The target is a bacterial hydrogenase maturation protease. The site considered here combines strand residues, a little helix and several loop segments, and it presents charged side chains, hydrophobic side chains and exposed backbone.

Target sequence: MTSNATPFTVQLRSDGYLVLPVSLAQRFFPADTLLAMPRGNELWLLPTRGPGGGGLLLKQRNPAGDRSVLVREVLHDDGPTGDLPAFWDDERGALRVALVPASSMTTQMTTHSFTDIS

The starting design is a minibinder of 92 residues: PTREEILEAYRRYFLRRYLPGLIRAARRYIPDPRDQRRALRRQLAYFEVELAEFVFDGQGRPHPEEIILNNLRKMHENLVGRIEAIGERLRQ

Predicted complex (target, then binder):
């Protein structure tokens, strides 16, 4: 929540697939594979060299080229689904996906009101 | 054709074309036949979970066949790699 950079948006479907827009997938995951690691309230996605090296496979979802990857096995609980913010961490070589609803990221003052319960 | 008929056709295609390679990978990399069968079953179960995603777009329509076949080819390469990794781990 500390980043002022414009985040990317990814979609976590209720069936456990994470959908990456084509521009994001082509830019950061050109070999169509990645490692997914939960880290706190984030899911870290690290590009790997190709299908034969293991990791999770990105599948083409539509003619536009959006990708999907099954992340259910690394997510233990049903976290928030729908649009999630993500940013690229250049130092770590990872796309860091926030496992919180994008709407909750706009509350800068800690929600000193009682809206922080959900 | 129905959704299930389309899935079955591509399931059969995948198994006919790629299952022999998966079996060879298991035999090559995994010494114990019991572990070979376990690894193969696990990888094929994973394939079954993802099959619909390889075949259908977000609107429930089949992708163009070129996309489907490319997805299946990549899955085969990925499963061979996973079997190899299992074997490496077992030899340690």
């Amino acid at each position: 929540m500390t980043s002022n950079a414009t985040p990317f948006t990814v979609q976590l479907r209720s069936d456990g697939y994470l959908v990456l827009p084509v521009s994001l997938a082509q830019r950061f995951f050109p070999a169509d594979t990645l490692l997914a690691m939960p880290r706190g309230n984030e899911l870290w996605l690290l590009p790997t060299r190709g299908p034969g090296g293991g990791g999770l496979l990105l599948k083409q979802r539509n003619p536009a080229g959006d990708r999907s990857v099954l992340v259910r096995e690394v997510l233990h609980d049903d976290g928030p689904t729908g649009d999630l913010p993500a940013f690229w961490d250049d130092e770590r070589g990872a796309l860091r996906v926030a496992l919180v609803p994008a709407s909750s990221m706009t509350t800068q003052m800690t929600t000193h009101s009682f809206t922080d319960i959900s | 054709p129905t959704r299930e008929e389309i899935l079955e056709a591509y399931r059969r295609y995948f198994l006919r074309r790629y299952l022999p390679g998966l079996i060879r990978a298991a035999r090559r990399y995994i010494p114990d036949p019991r572990d070979q069968r376990r690894a193969l079953r696990r990888q094929l179960a994973y394939f079954e979970v993802e099959l619909a995603e390889f075949v259908f777009d977000g609107q429930g329509r089949p992708h163009p066949e070129e996309i489907i076949l490319n997805n299946l080819r990549k899955m085969h390469e990925n499963l061979v790699g996973r079997i190899e990794a299992i074997g490496e781990r077992l030899r340690q």

At the start, binder helix 2 faces the target's Arg13, Tyr17, Lys59, Ser68 and Leu70. The following loop lies against target Gln60 and Arg61, and helix 3 meets target Asp32 and the stretch from Pro51 to Gln60.

Every structure and every effect on binding described here is computed, not measured. Each candidate makes one edit to the incumbent, the best design so far, and is compared with it.

## Candidate 1: N70R

If N70R is engineered into this binder, the target is predicted to find it an essentially unchanged partner. Binder Asn70, on helix 3, has no lasting contact with the target, whereas the longer arginine reaches target Gln60 and forms a hydrogen bond. Such a bond may only just repay the cost of ordering a flexible side chain. The starting design remains the incumbent.

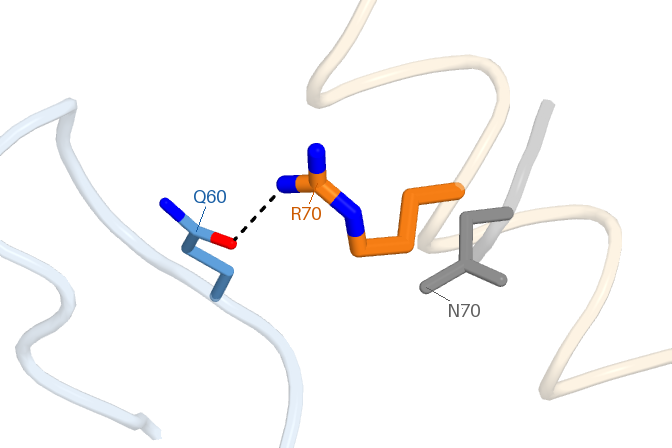
N70R near target Gln60, with the old side chain in gray, the new one in orange and the target's residues in blue. Each close-up shows one of several predicted models, with close polar atoms joined by dashes; the text goes by what most predictions agree on, which may be fewer bonds.

## Candidate 2: K74Y

In the event of K74Y, predicted affinity for the target decreases. Binder Lys74, on helix 3, forms a salt bridge with target Asp32 and rests against Leu57, although it also lies near the positive Arg67. Tyrosine keeps the Leu57 contact and adds target Pro51, but gives up the pairing with Asp32. The extra packing apparently cannot replace that polar interaction, and Lys74 stays.

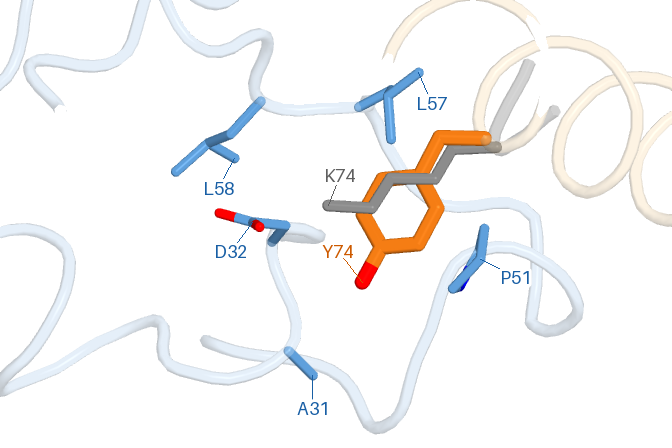
K74Y among target Asp32, Pro51 and Leu57.

## Candidate 3: N78H

N78H leaves the modelled hold on the target tighter than the incumbent's. Binder Asn78, on helix 3, hydrogen bonds to the backbone of target Pro51 and Gly55 and leans on the proline. Histidine keeps the Gly55 bond and lies instead against target Leu56 and Leu57, while binder Arg82 loses its own bond to the Gly55 backbone. A ring that offers both a polar edge and a face for packing may account for the gain. The edit is carried forward.

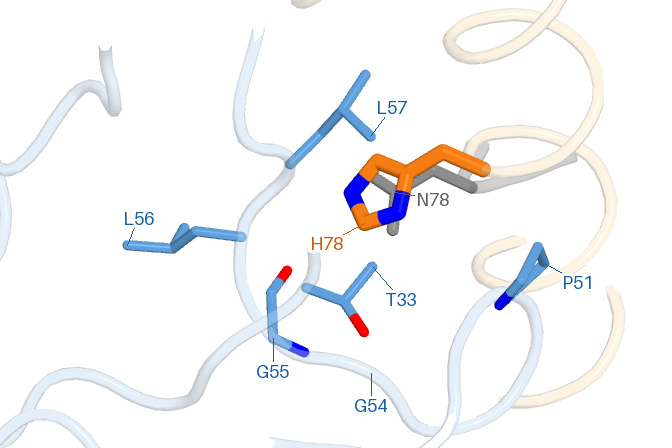
N78H with target Pro51, Gly55, Leu56 and Leu57.

## Candidate 4: D57Y

With D57Y built in, the target is expected to find the binder a looser partner. In the incumbent, loop residue Asp57 only grazes target Arg61. Tyrosine settles against target Arg61 and Asn62, but the salt bridge from binder Glu53 to Arg61 disappears. A plausible reading is that the bulky ring gains its contacts at the expense of a more useful one nearby. The edit is dropped.

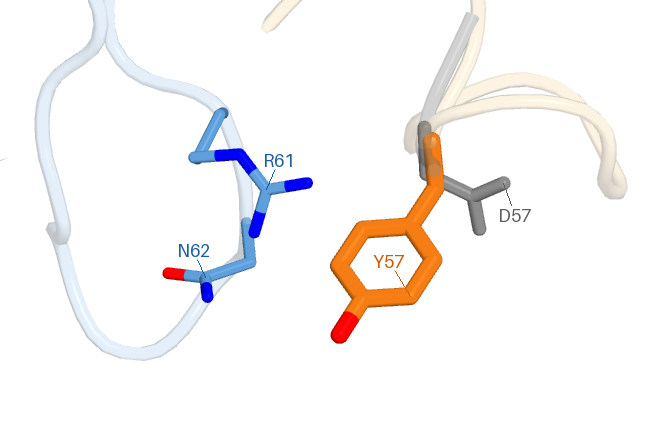
D57Y beside target Arg61 and Asn62.

## Candidate 5: F54M

With F54M, affinity for the target is predicted to increase. Both phenylalanine and methionine at this helix 2 position lie against target Lys59. After the edit, binder Glu50 also packs against that lysine, while binder His63 loses a hydrogen bond to the backbone of target Arg61. Flexible methionine may allow a closer fit around the hydrocarbon stem of Lys59 than a rigid ring does. Met54 joins His78 in the incumbent.

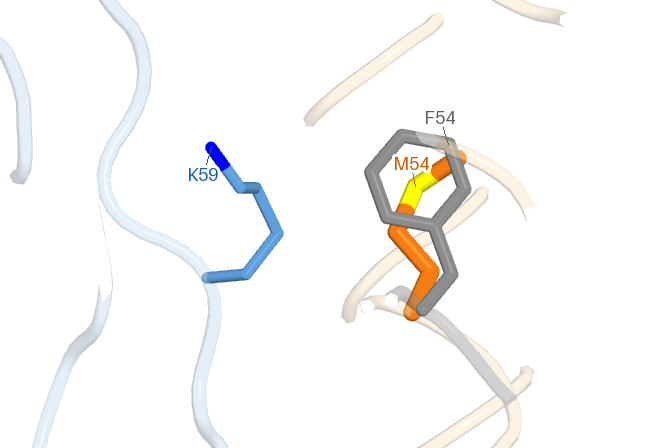
F54M next to target Lys59.

## Candidate 6: E53K

E53K leaves the predicted hold far looser than the incumbent's. Binder Glu53, on helix 2, forms a salt bridge with target Arg13, hydrogen bonds to Ser68 and packs against Tyr17 and Ser68, despite the negative Asp15 close by. Lysine pairs with target Asp15 and still touches Tyr17, but loses Arg13 and Ser68. Relieving one repulsion is evidently a poor trade here, perhaps also because it brings a positive charge toward the target's arginines. Glu53 is retained.

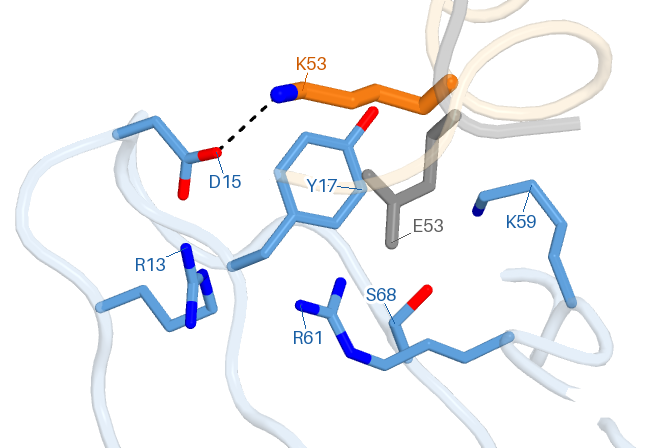
E53K with target Arg13, Asp15, Tyr17 and Ser68.

## Candidate 7: V49I

If V49I is introduced, the target is predicted to find the binder much the same partner. Binder Val49, on helix 2, is at the fringe of target Tyr17, Leu70 and Arg72. Isoleucine likewise only brushes Tyr17 and Leu70, so its extra carbon seems to bury little new surface. The incumbent keeps valine.

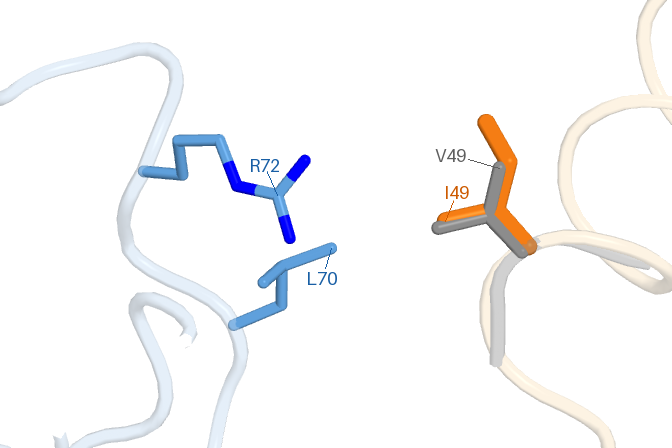
V49I near target Leu70 and Arg72.

## Candidate 8: H63E

In the event of H63E, computed affinity stays about where it is. His63, in the binder loop, rests on target Arg61, and glutamate turns this contact into a salt bridge. Binder Glu53 and Phe56 gain backbone hydrogen bonds to Arg61, and Glu53 shifts its packing from target Ser68 to that arginine. These gains bring no clear benefit, possibly because stripping water from a carboxylate is costly. The edit is not kept.

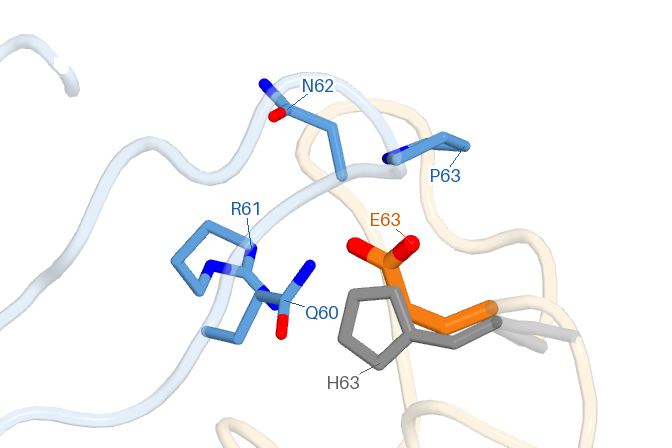
H63E alongside target Gln60, Arg61, Asn62 and Pro63.

## Candidate 9: E53R

E53R leaves the modelled grip on the target much looser than the incumbent's. The edit removes the carboxylate through which binder Glu53 engages target Arg13 and Ser68. The prediction gives no reliable bound arrangement for this candidate, so the arginine's contacts cannot be described. Together with E53K, the result suggests that positive charge is poorly tolerated at this position. The incumbent stands.

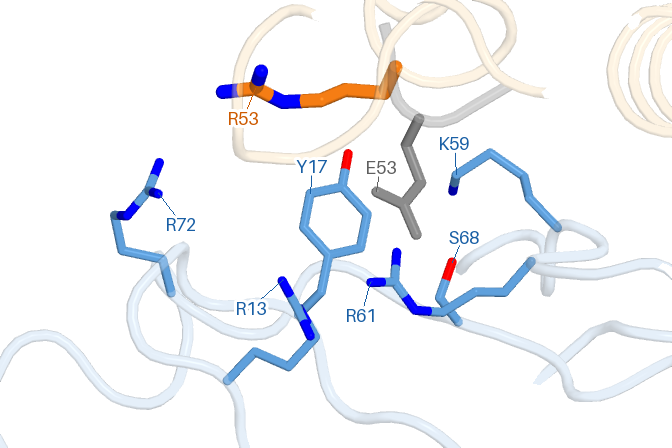
E53R with target Arg13, Tyr17, Arg61 and Ser68.

## Candidate 10: M75E

If the binder carries M75E, the target is expected to find it a looser partner. Binder Met75, on helix 3, sits against target Leu57, which glutamate hardly reaches. A leucine side chain offers a carboxylate neither an opposite charge nor a hydrogen bond, so lost hydrophobic packing is the likely cause. Met75 stays.

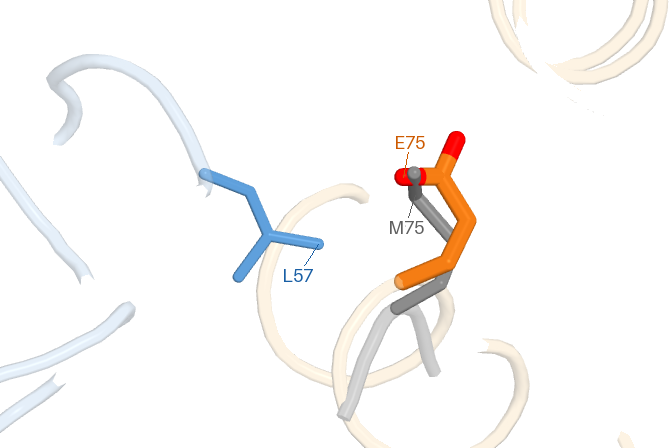
M75E beside target Leu57.

## Candidate 11: K74Q

With K74Q, predicted affinity holds roughly steady. Glutamine replaces the binder's salt bridge to target Asp32 with a hydrogen bond and preserves the packing against Leu57. Compare tyrosine, which loses the Asp32 interaction and fares worse: position 74 appears to need a polar link to Asp32, though not necessarily a charged one. The incumbent retains lysine.

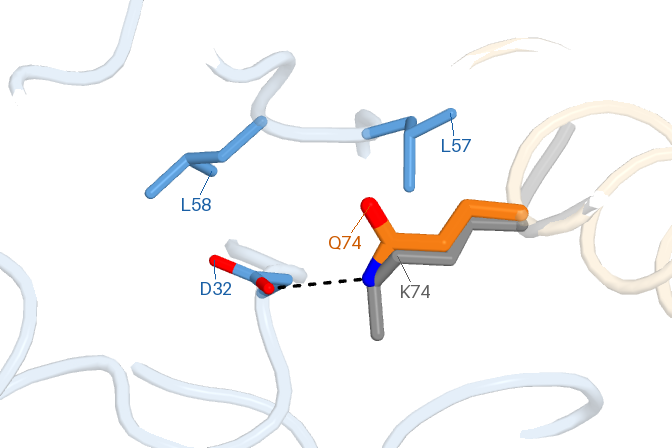
K74Q with target Asp32, Leu57 and Leu58.

## Candidate 12: E50V

E50V leaves the computed hold far looser than the incumbent's. Binder Glu50, on helix 2, hydrogen bonds to target Tyr17, forms a salt bridge with Lys59 and packs against Lys59 and Leu70. The short, nonpolar valine manages only a glancing contact with Leu70.

The change also spreads. Binder Glu53 loses its salt bridge to target Arg13, and binder His78 loses contact with target Leu56. New contacts from binder Tyr46 to target Leu56 and Leu57, and from Glu53 to target Lys59, do not make up the loss. Glu50 may therefore help seat the whole helix, and it is retained.

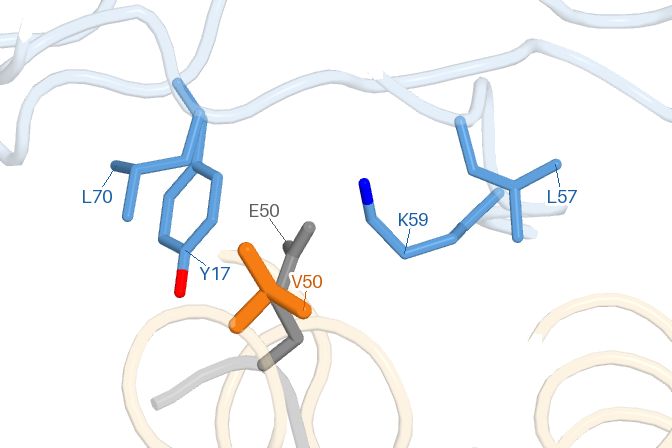
E50V among target Tyr17, Leu57, Lys59 and Leu70.

## Candidate 13: H63L

If H63L is engineered into the binder, the target is predicted to find it a tighter partner. Leucine, like histidine, lies against target Arg61. Binder Glu53 and Phe56 gain backbone hydrogen bonds to Arg61, and Glu53 moves its packing from target Ser68 to the arginine.

The same rearrangement accompanies H63E without a benefit, so it cannot be the whole explanation. Leucine may differ by covering the nonpolar stem of Arg61 without burying a polar group of its own. Leu63 is carried forward with Met54 and His78.

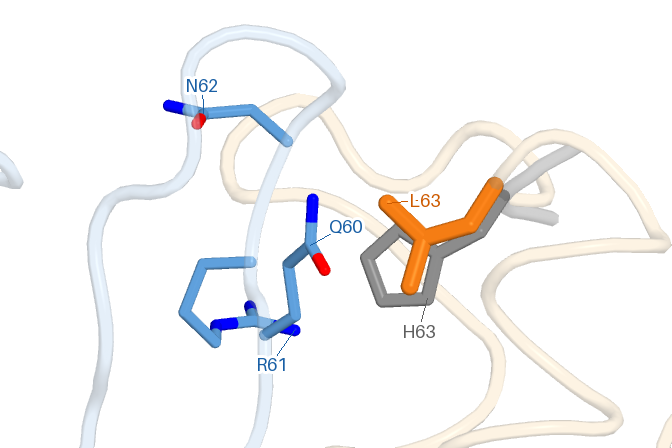
H63L near target Gln60, Arg61 and Asn62.

## Candidate 14: H78N

In the event of H78N, which restores the starting residue, predicted affinity is about unchanged. In this incumbent, His78 packs against target Leu56 and Leu57 but no longer bonds to Gly55. Asparagine gives up Leu56, keeps Leu57 and hydrogen bonds to the Gly55 backbone, as binder Arg82 now does again. Packing and hydrogen bonding seem to balance, so the earlier advantage of histidine may depend on the rest of the design. His78 stays.

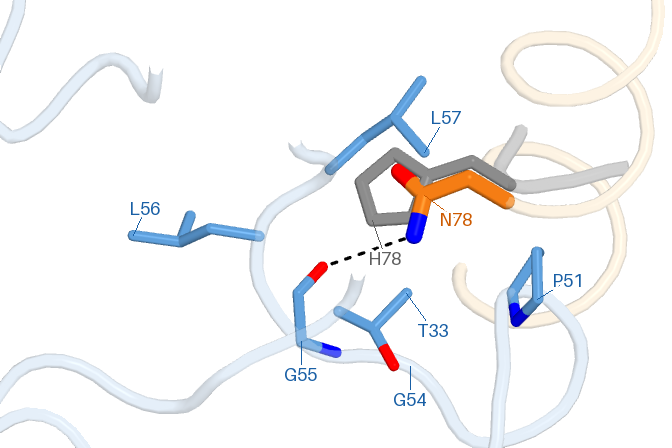
H78N with target Pro51, Gly55, Leu56 and Leu57.

## Candidate 15: D57S

D57S leaves the modelled hold much as it is in the incumbent. Aspartate and serine at this binder loop position both make only marginal contact with target Arg61. The negative charge thus seems dispensable, which supports the view that D57Y suffers from the ring it adds. The edit is not adopted.

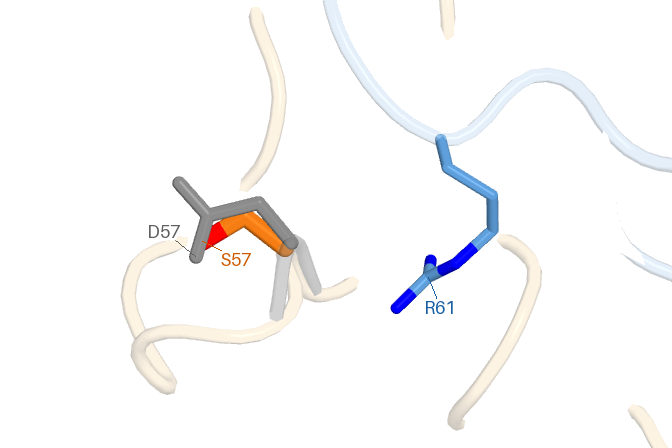
D57S next to target Arg61.

## Candidate 16: E53M

With E53M in place, the target is expected to find the binder a looser partner. Binder Glu53 now forms salt bridges with both target Arg13 and Arg61, along with a hydrogen bond to Ser68 and a backbone hydrogen bond to Arg61. Methionine packs against target Tyr17 and Ser68 but makes none of these bonds. Binder Phe56 also loses its backbone bond to Arg61, while binder Leu63 gains contact with target Asn62. Packing alone appears insufficient at position 53, and the edit is dropped.

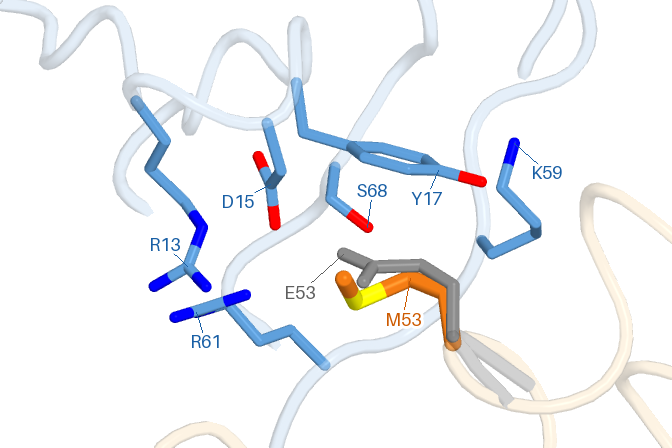
E53M with target Arg13, Tyr17, Arg61 and Ser68.

## The resulting design

The best design overall carries F54M, H63L and N78H: PTREEILEAYRRYFLRRYLPGLIRAARRYIPDPRDQRRALRRQLAYFEVELAEMVFDGQGRPLPEEIILNNLRKMHEHLVGRIEAIGERLRQ

It is predicted to bind far better than the starting design, and its interface is modelled with confidence.

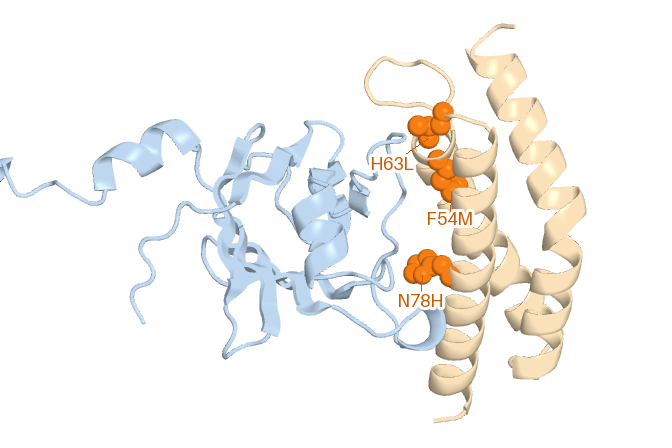
The whole final complex, with the target in pale blue, the binder in pale orange and the side chains changed by F54M, H63L and N78H as orange spheres.

## What this target wants from a binder

Above all, the predictions favor glutamate at binder positions 50 and 53. Glu50 engages target Tyr17 and Lys59, and Glu53 engages target Arg13, Arg61 and Ser68. Around these anchors they favor nonpolar side chains: binder Met54 on target Lys59, Leu63 on target Arg61 and Met75 on target Leu57. Position 74 suits a polar residue that reaches target Asp32, either lysine or glutamine. At position 78, histidine packs against the target's leucines, though asparagine does about as well in the final setting.

The modest edits tried at binder positions 49 and 57, and arginine at 70, make little predicted difference. The predictions weigh most heavily against a positive charge at 53 and valine at 50, and they also disfavor methionine at 53, glutamate at 75 and tyrosine at 57 or 74.